# Shaping a nanobody against a YCII-related protein

The starting design is a 122-residue nanobody, modelled against the strands and nearby loops of a YCII-related domain-containing protein from Actinomycetes. All structures and binding effects here are computed predictions, not laboratory measurements.

Target: MYLVQLSFLPSVEGREFPGDVREMLYSSARAEDGLEHVSVSEKPGADPVIGLFLLSPDLAGAERTAALLWGRAAERHPELADHQLFRAEVPLIDDGGDWPGEGV

Starting binder: QVQLVESGGGVVQPGRSLRLSCAASGFIDGILYMGWYRQAPGKQRELVASIFVSTGKTNYADSVKGRFTISRDNSKNTMYLQMNSLKPEDTAVYYCATISERDDGSGFSNHWGQGTQVTVSS

Co-folded model of the target and the binder:
Amino acid sequence: MYLVQLSFLPSVEGREFPGDVREMLYSSARAEDGLEHVSVSEKPGADPVIGLFLLSPDLAGAERTAALLWGRAAERHPELADHQLFRAEVPLIDDGGDWPGEGV
Amino acid sequence: QVQLVESGGGVVQPGRSLRLSCAASGFIDGILYMGWYRQAPGKQRELVASIFVSTGKTNYADSVKGRFTISRDNSKNTMYLQMNSLKPEDTAVYYCATISERDDGSGFSNHWGQGTQVTVSS
């Protein structure tokens, strides 16, 4: 399971996500995407972000799948197109170290 | 930040049981997802079992379904993995992991325990 964080370019108008953004992402997901859960973080004083929980065999695949999923959702739902994707990445670990299991 | 401490690993014979514990402390209110991962020598880390805090939904690897059970206590600060009918292929280091909202609202973070060894051999 990977969490891929979606971050977005700043909006001049400060637009919030649609109230049904999670449903839009679920409906745009394919079975092979492995989407298990969507979390939305919208807190005062912070830029909004979306977390996609993906069952994926590797980190690079999870990040690519997350970006493609957002692209499909924004294509289907014009209200999402106002939120330009800046980055889709697995966040750094704050403590406890890196993910084990890569051959490094 | 979240701190994780695993316990309950050991050496057992095939067909026996173990119960792993994961105690979470620190900023636990932001925890969204808790899971057990394992890594055997020469293999990649794999998800064993997980639970989503908001829904209680569980996921299991196919290799452990019907033998392993993930649970969480009502205080939401301790997670368990009950491992029944253990097999030699279950031999691995088992890691507790969490995915959390950051306290300042800047995004999400991952947290890992140090791991506990489980060895199943005659």

Numbering is sequential along each chain, with no antibody scheme. In the binder's third binding loop, CDR3, Phe108 nestles among target Leu3, Gln5, Ser39, Val49, Ile50 and Gly51. Binder Leu32 and Tyr33 (CDR1), Phe52 (CDR2) and Ile99 (CDR3) surround target Phe53, while framework residues Arg45 and Trp112 meet target Trp99. Each variant is compared with the working design, the best so far, and its replacements carry forward only if it does better.

## p.Glu101His + p.Phe108Val

Can CDR3 take histidine for Glu101, which grazes target Ser41 and Lys43, and valine for the closely packed Phe108? Predicted binding is far weaker, with no reliable pose. Valine probably cannot fill the ring's space, though histidine may also contribute.

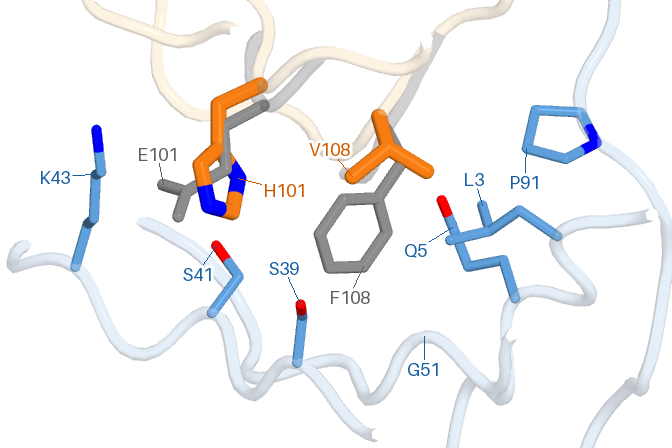
Binder p.Phe108Val + p.Glu101His is overlaid on the earlier pose near target Leu3, Gln5 and Ser41, with old side chains gray, new ones orange and target residues blue. Here and below, any dashes link polar atoms that lie close in one sampled model; the description keeps to bonds found in a majority of the models.

## p.Tyr33Arg + p.Phe52Pro + p.Arg102Ser

Binder Tyr33 and Phe52 both touch target Met1 and Phe53, and Arg102 forms a salt bridge with target Asp94. What if all three change? The set is predicted to destabilize the complex severely. No dependable pose emerges, plausibly because aromatic packing and a charge pair disappear together.

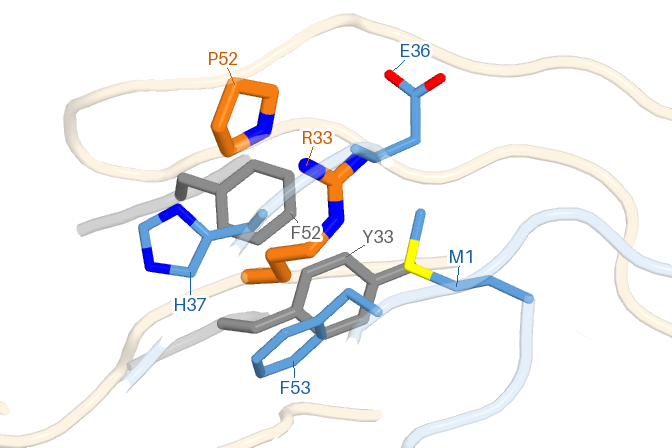
Binder p.Tyr33Arg + p.Phe52Pro appears beside target Met1, Glu36, His37 and Phe53.

## p.Tyr33Glu + p.Asn110Leu

In CDR3, Asn110 hydrogen-bonds to the backbone of target Pro91 and rests on target Trp99. How does leucine fare there, with glutamate replacing binder Tyr33 against target Phe53? The pair is predicted to be very harmful. The pose is uncertain, but a charge beside that nonpolar ring may be costly.

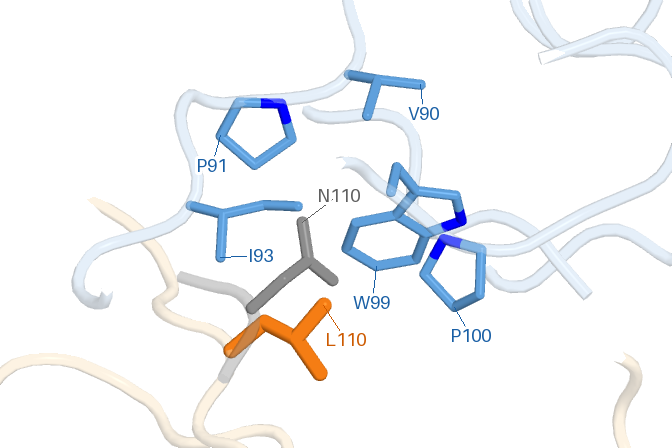
Binder p.Asn110Leu is shown with target Pro91, Ile93 and Trp99.

## p.Glu101Trp + p.Gly107Met

Is there room for bulk at CDR3's Glu101, near target Ser41, and Gly107, which skims target Gln5 and Val49? Predicted binding becomes much weaker. Without a trustworthy pose, crowding of the loop is only a guess.

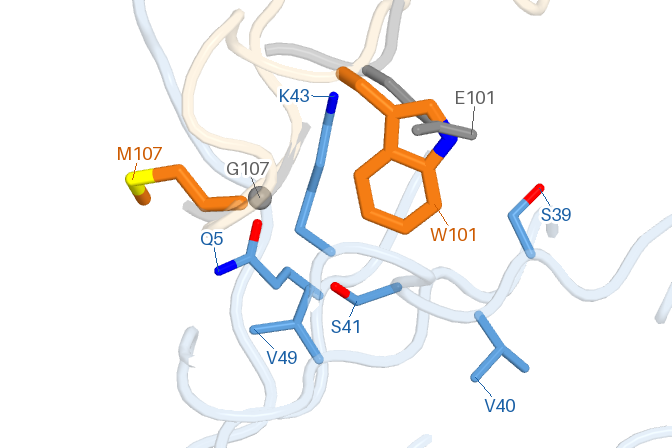
Binder p.Glu101Trp + p.Gly107Met is drawn with target Gln5, Ser41 and Val49.

## p.Tyr33Leu + p.Glu101Pro

What about leucine for binder Tyr33, against target Met1 and Phe53, plus proline for the binder's lightly engaged Glu101? This is predicted to destabilize the complex greatly, leaving its arrangement unclear. Proline restricts the backbone and might distort CDR3.

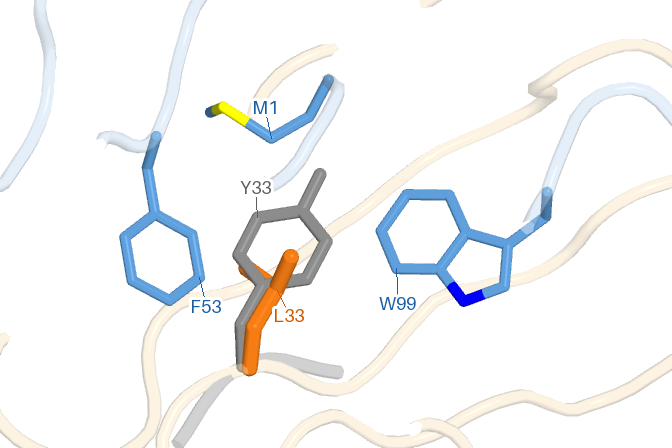
Binder p.Tyr33Leu appears with target Met1, Phe53 and Trp99.

## p.Gly105Thr + p.Gly107Ser + p.Phe108Thr

Binder Gly105 brushes target Ser41 and Lys43, while binder Gly107 and Phe108 lie by target Gln5 and Val49. Do small hydroxyl-bearing side chains suit this stretch? They are predicted to be highly harmful, and no pose is convincing. Losing both the ring and glycine's flexibility may explain it.

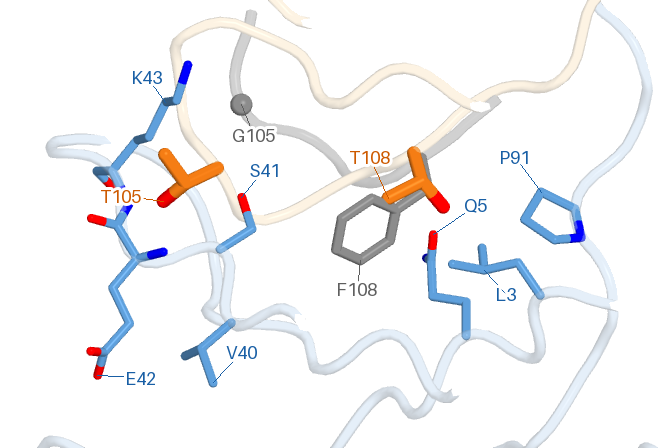
Binder p.Phe108Thr + p.Gly105Thr is laid onto the earlier pose near target Leu3, Gln5 and Lys43.

## p.Gly105Asp + p.Ser109Asp

Binder Gly105 also comes near target Asp47, and binder Ser109 just reaches target Asp94. Can both become aspartate? Predicted binding is far weaker. Repulsion between like charges is a reasonable inference, although there is no firm pose to check.

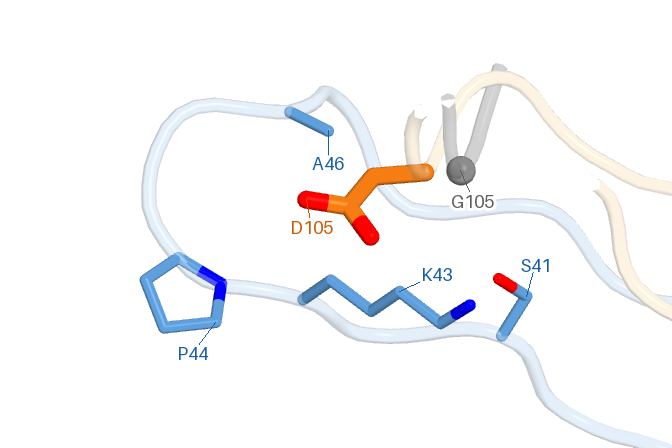
Binder p.Gly105Asp is shown beside target Ser41, Lys43, Pro44 and Ala46.

## p.Tyr33Leu + p.Phe108Asn

What happens when binder Tyr33, on target Met1 and Phe53, becomes leucine while binder Phe108, on the target's strands, becomes asparagine? The combination is predicted to be severely harmful, and the binder finds no clear position. Small, polar asparagine probably makes a poor partner for target Leu3 and Val49.

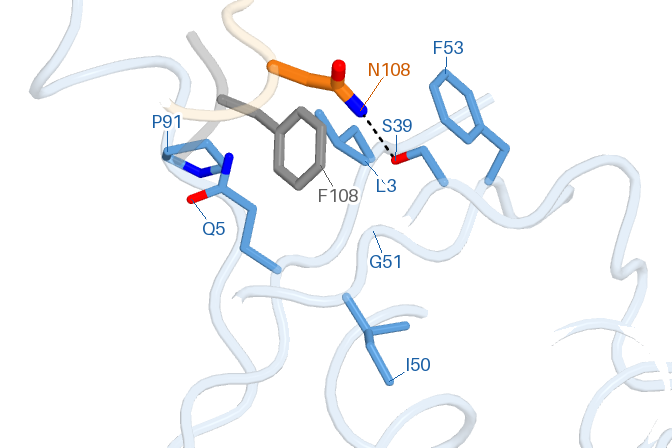
Binder p.Phe108Asn is drawn with target Leu3, Gln5, Ser39 and Gly51.

## p.Asn59Asp + p.Asp104Gly + p.Asn110Asp

In the binder, CDR2's Asn59 lightly touches target Met1 and Glu36, Asp104 grazes target Ala46, and Asn110 bonds to target Pro91. What does redistributing negative charge among them do? It is predicted to destabilize the complex sharply. The placement is unresolved, but aspartate near target Glu36 could be unfavorable.

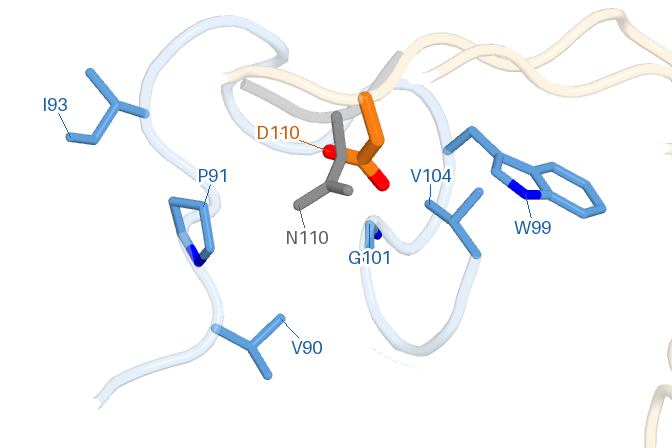
Binder p.Asn110Asp appears among target Pro91, Ile93 and Trp99.

## p.Lys57Tyr + p.Phe108Thr

CDR2's Lys57 makes a salt bridge with target Glu36. How does tyrosine do there, alongside threonine for binder Phe108 on the target's strands? Much weaker predicted binding follows, with no credible pose. The likely cost is losing charge pairing and nonpolar packing at once.

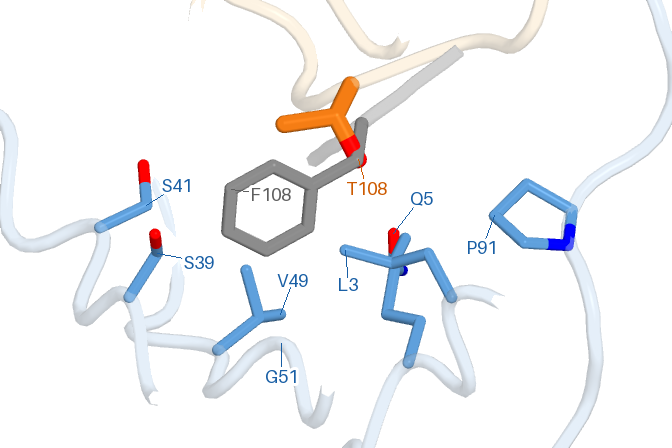
Binder p.Phe108Thr is superimposed on the earlier pose beside target Leu3, Gln5 and Val49.

## p.Glu101Gln + p.Ser109His

Binder Glu101 only skims target Ser41 and Lys43, as binder Ser109 does target Asp94. How do glutamine and histidine compare? They are predicted to be very harmful, leaving the binding mode in doubt. Such light original contacts do not explain so large a loss.

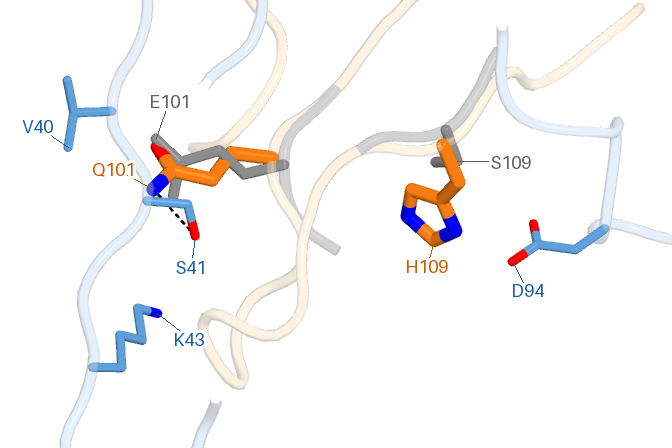
Binder p.Glu101Gln + p.Ser109His is shown with target Ser41, Lys43 and Asp94.

## p.Leu32Val + p.Ser54Glu

CDR1's Leu32 leans on target Phe53, and CDR2's Ser54 just reaches target His37. What do valine and glutamate do here? Predicted binding is stronger, and this becomes the working design.

Binder Val32 still meets target Phe53, while binder Glu54 lies against target His37 and forms a salt bridge with Arg22 on a target helix. That charge pair plausibly helps, though neither replacement is tested alone. The pose also shifts: framework Tyr37 reaches target Pro100 and binder Glu101 hydrogen-bonds to target Ser41, while the binder's Arg102 and Asn110 lose their bonds to target Asp94 and Pro91.

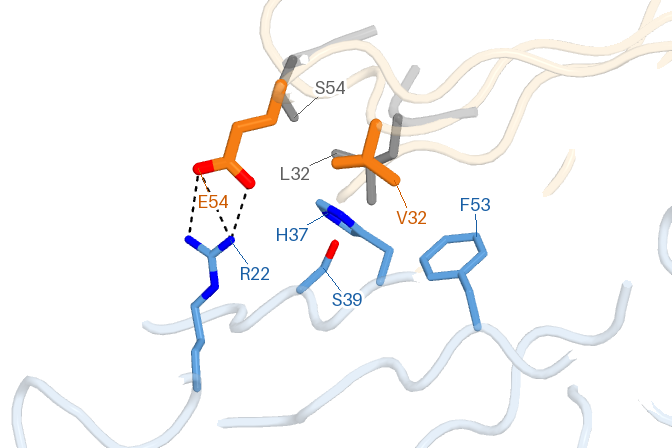
Binder p.Leu32Val + p.Ser54Glu appears with target Arg22, His37, Ser39 and Phe53.

## p.Glu54Gln + p.Asn110Tyr

Binder Asn110 now bonds to the backbone of target Asp98 and touches target Trp99 and Pro100. What if it becomes tyrosine, and binder Glu54, the partner of target Arg22, becomes glutamine? Predicted binding is weaker. Neutral Gln54 hardly engages target Arg22 or His37, and Tyr110 settles against target Leu3, Pro91, Ile93 and Val104. The new packing apparently fails to repay the lost salt bridge and hydrogen bond.

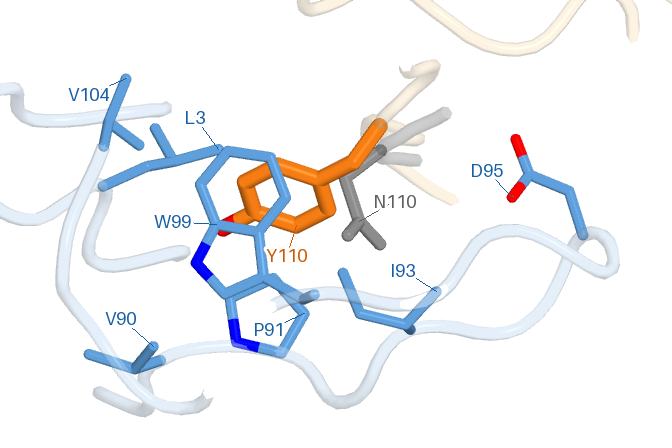
Binder p.Asn110Tyr is drawn among target Leu3, Pro91, Ile93 and Val104.

## p.Glu101Lys + p.Asp103Arg

In CDR3, Glu101 hydrogen-bonds to target Ser41 and rests on target Lys43, which binder Asp103 grazes. What does reversing both charges do? It is predicted to stabilize the complex, so both replacements join the working design.

Binder Lys101 touches target Val40 and hydrogen-bonds to its backbone, while binder Arg103 makes no lasting contact. Binder Gly107 gains a backbone hydrogen bond to target Ser41, and binder Val32 reaches target Ser39. A better fit along this strand may be responsible, perhaps helped by the target's overall negative charge.

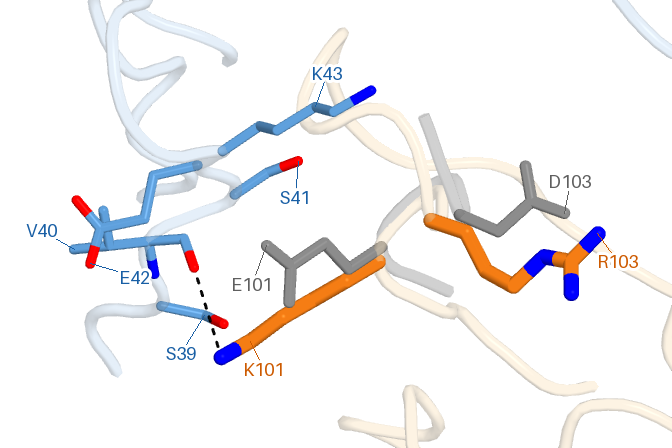
Binder p.Glu101Lys + p.Asp103Arg is shown beside target Val40, Ser41 and Lys43.

## p.Phe52Ser + p.Gly105Tyr + p.Ser106Pro

Binder Phe52 covers target Met1, Glu36, His37 and Phe53, whereas binder Gly105 and Ser106 only brush target Ser41 and Val49. What comes of moving bulk from CDR2 to CDR3? The exchange is predicted to be harmless but no improvement, and the working design stays. In a different pose, Ser52 loses touch with the target, Tyr105 lies on target Glu42, Lys43 and Pro44, and Pro106's backbone bonds to target Ser41. Gains in one loop may offset losses in the other.

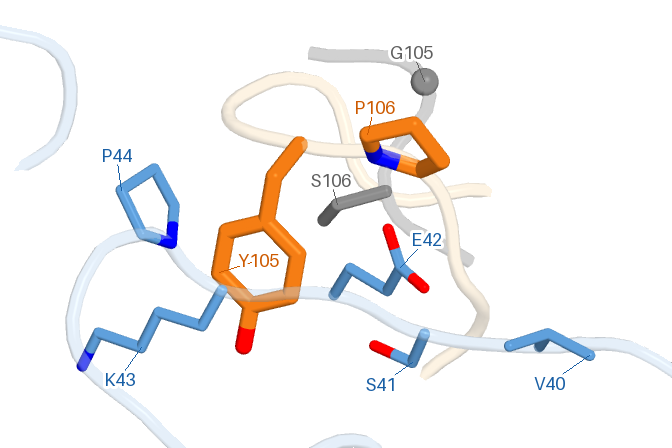
Binder p.Gly105Tyr + p.Ser106Pro appears near target Ser41, Glu42, Lys43 and Pro44, with the old binder overlaid on the new pose.

## p.Phe108Leu + p.Ser109Arg + p.Asn110Ser

Within CDR3, Phe108 spans the target's strands, Ser109 skims target Asp94 and Trp99, and Asn110 bonds to target Asp98. Can leucine, arginine and serine take over? Predicted binding is far weaker, with no settled pose. Leucine is nonpolar but may not reproduce the flat ring's fit, although its neighbors could share the blame.

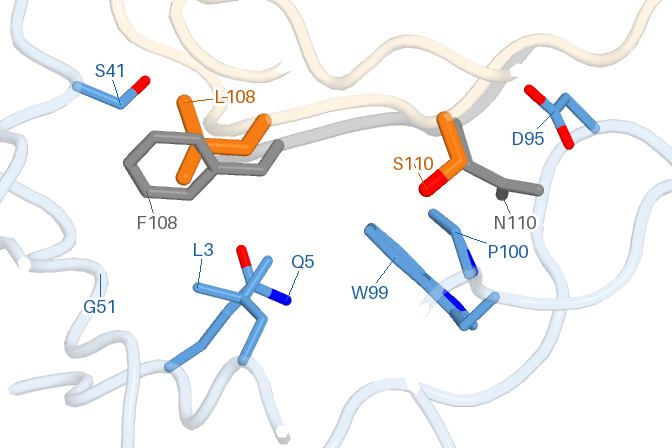
Binder p.Phe108Leu + p.Asn110Ser is laid onto the earlier pose with target Leu3, Gln5, Trp99 and Pro100.

## p.Phe52Leu + p.Ile99Tyr + p.Asn110Phe

Binder Phe52 and Ile99 flank target Phe53, and binder Ile99 and Asn110 both meet target Trp99 and Pro100. How does this reshuffling of rings fare? Predicted binding is about the same, so nothing carries forward.

On the binder, Leu52 still touches target His37 and Phe53, Tyr99 bonds to the backbone of target Leu3, and Phe110 pairs its backbone with target Leu92 and Asp94. Binder Glu54, however, trades its salt bridge for hydrogen bonds to target His37 and Ser39. The changes seem to cancel.

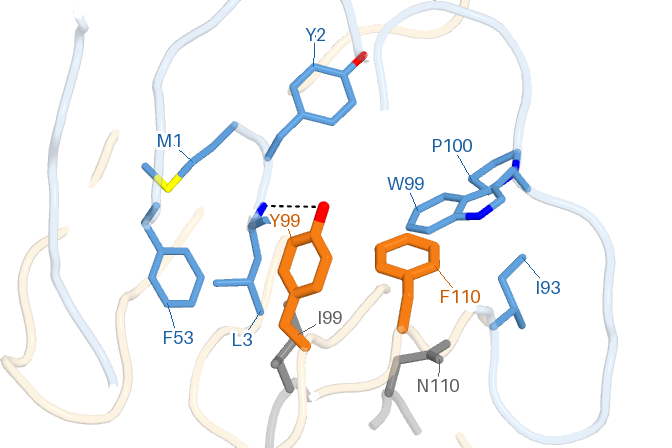
Binder p.Ile99Tyr + p.Asn110Phe is drawn with target Leu3, Phe53, Ile93 and Trp99.

## p.Glu54Gln + p.Lys101Ser + p.Gly107Leu

Binder Glu54 pairs with target Arg22, while binder Lys101 and Gly107 hydrogen-bond to target Val40 and Ser41. What do glutamine, serine and leucine bring? They are predicted to destabilize the complex greatly. No pose can be trusted, but several polar links are probably lost, and leucine may crowd the strand.

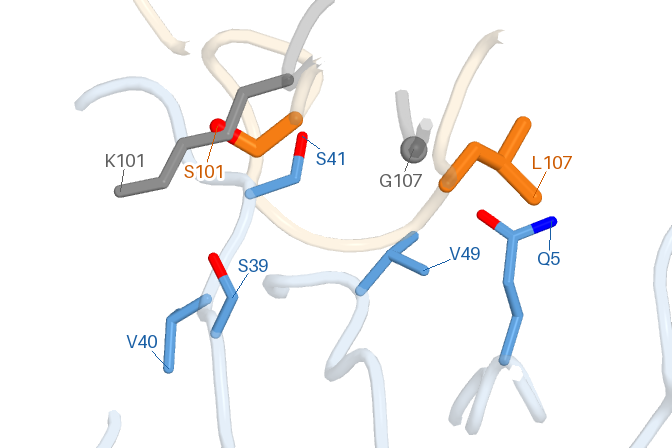
Binder p.Gly107Leu + p.Lys101Ser is superimposed on the earlier pose near target Val40, Ser41 and Val49.

## p.Tyr33Leu + p.Asn110Leu + p.His111Lys

In the binder, Tyr33 touches target Met1, Phe53 and Pro100, Asn110 bonds to target Asp98, and CDR3's His111 now has no lasting contact. What about two leucines and a lysine? The set is predicted to be helpful and becomes the working design.

Leu33 sits against target Phe53 and Val104. Leu110 rests on target Trp99 with a backbone hydrogen bond to target Asp94, and Lys111 stays unengaged. A better nonpolar fit is a plausible reason. Both leucines also appear in much poorer variants, which suggests that the accompanying replacements or the earlier pose matter there.

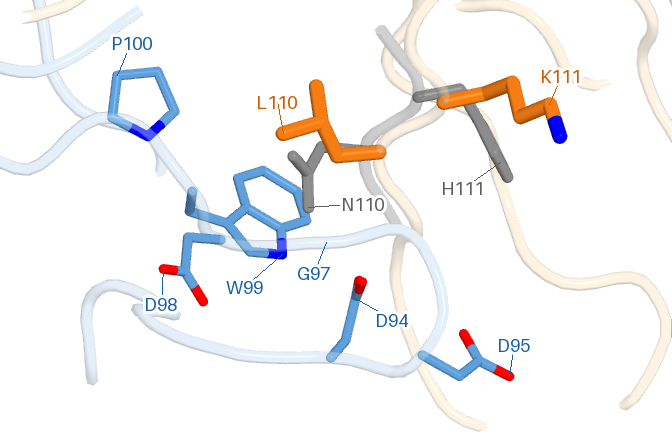
Binder p.Asn110Leu + p.His111Lys is shown with target Asp94, Asp98 and Trp99.

## The resulting design

The overall best carries p.Leu32Val + p.Tyr33Leu + p.Ser54Glu + p.Glu101Lys + p.Asp103Arg + p.Asn110Leu + p.His111Lys. Its predicted binding is far stronger than the starting design's, and its interface is modelled with confidence.

Final binder: QVQLVESGGGVVQPGRSLRLSCAASGFIDGIVLMGWYRQAPGKQRELVASIFVETGKTNYADSVKGRFTISRDNSKNTMYLQMNSLKPEDTAVYYCATISKRRDGSGFSLKWGQGTQVTVSS

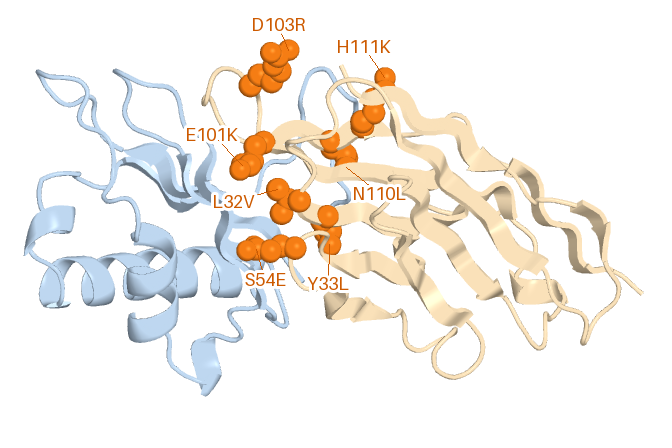
The whole final complex shows the target in pale blue and the binder in pale orange, with side chains that differ from the start as orange spheres.

## What this target wants from a binder

The predictions favor a nonpolar center: binder Phe108 on the strands around target Leu3 and Val49, binder Val32, Leu33, Phe52 and Ile99 around target Phe53, and binder Leu110 on target Trp99. Position 52 looks negotiable when other contacts compensate.

Around that center, they favor matched charges, with binder Glu54, Lys57 and Arg102 facing target Arg22, Glu36 and Asp94. Along target Val40 and Ser41, they favor lysine at binder position 101 and glycine at 107, whose backbone supplies a hydrogen bond.

They disfavor shrinking binder Phe108, enlarging Gly107, putting a charge at position 33, and adding aspartates near the target's acidic residues. Because every variant combines replacements, these preferences are inferences about positions acting together.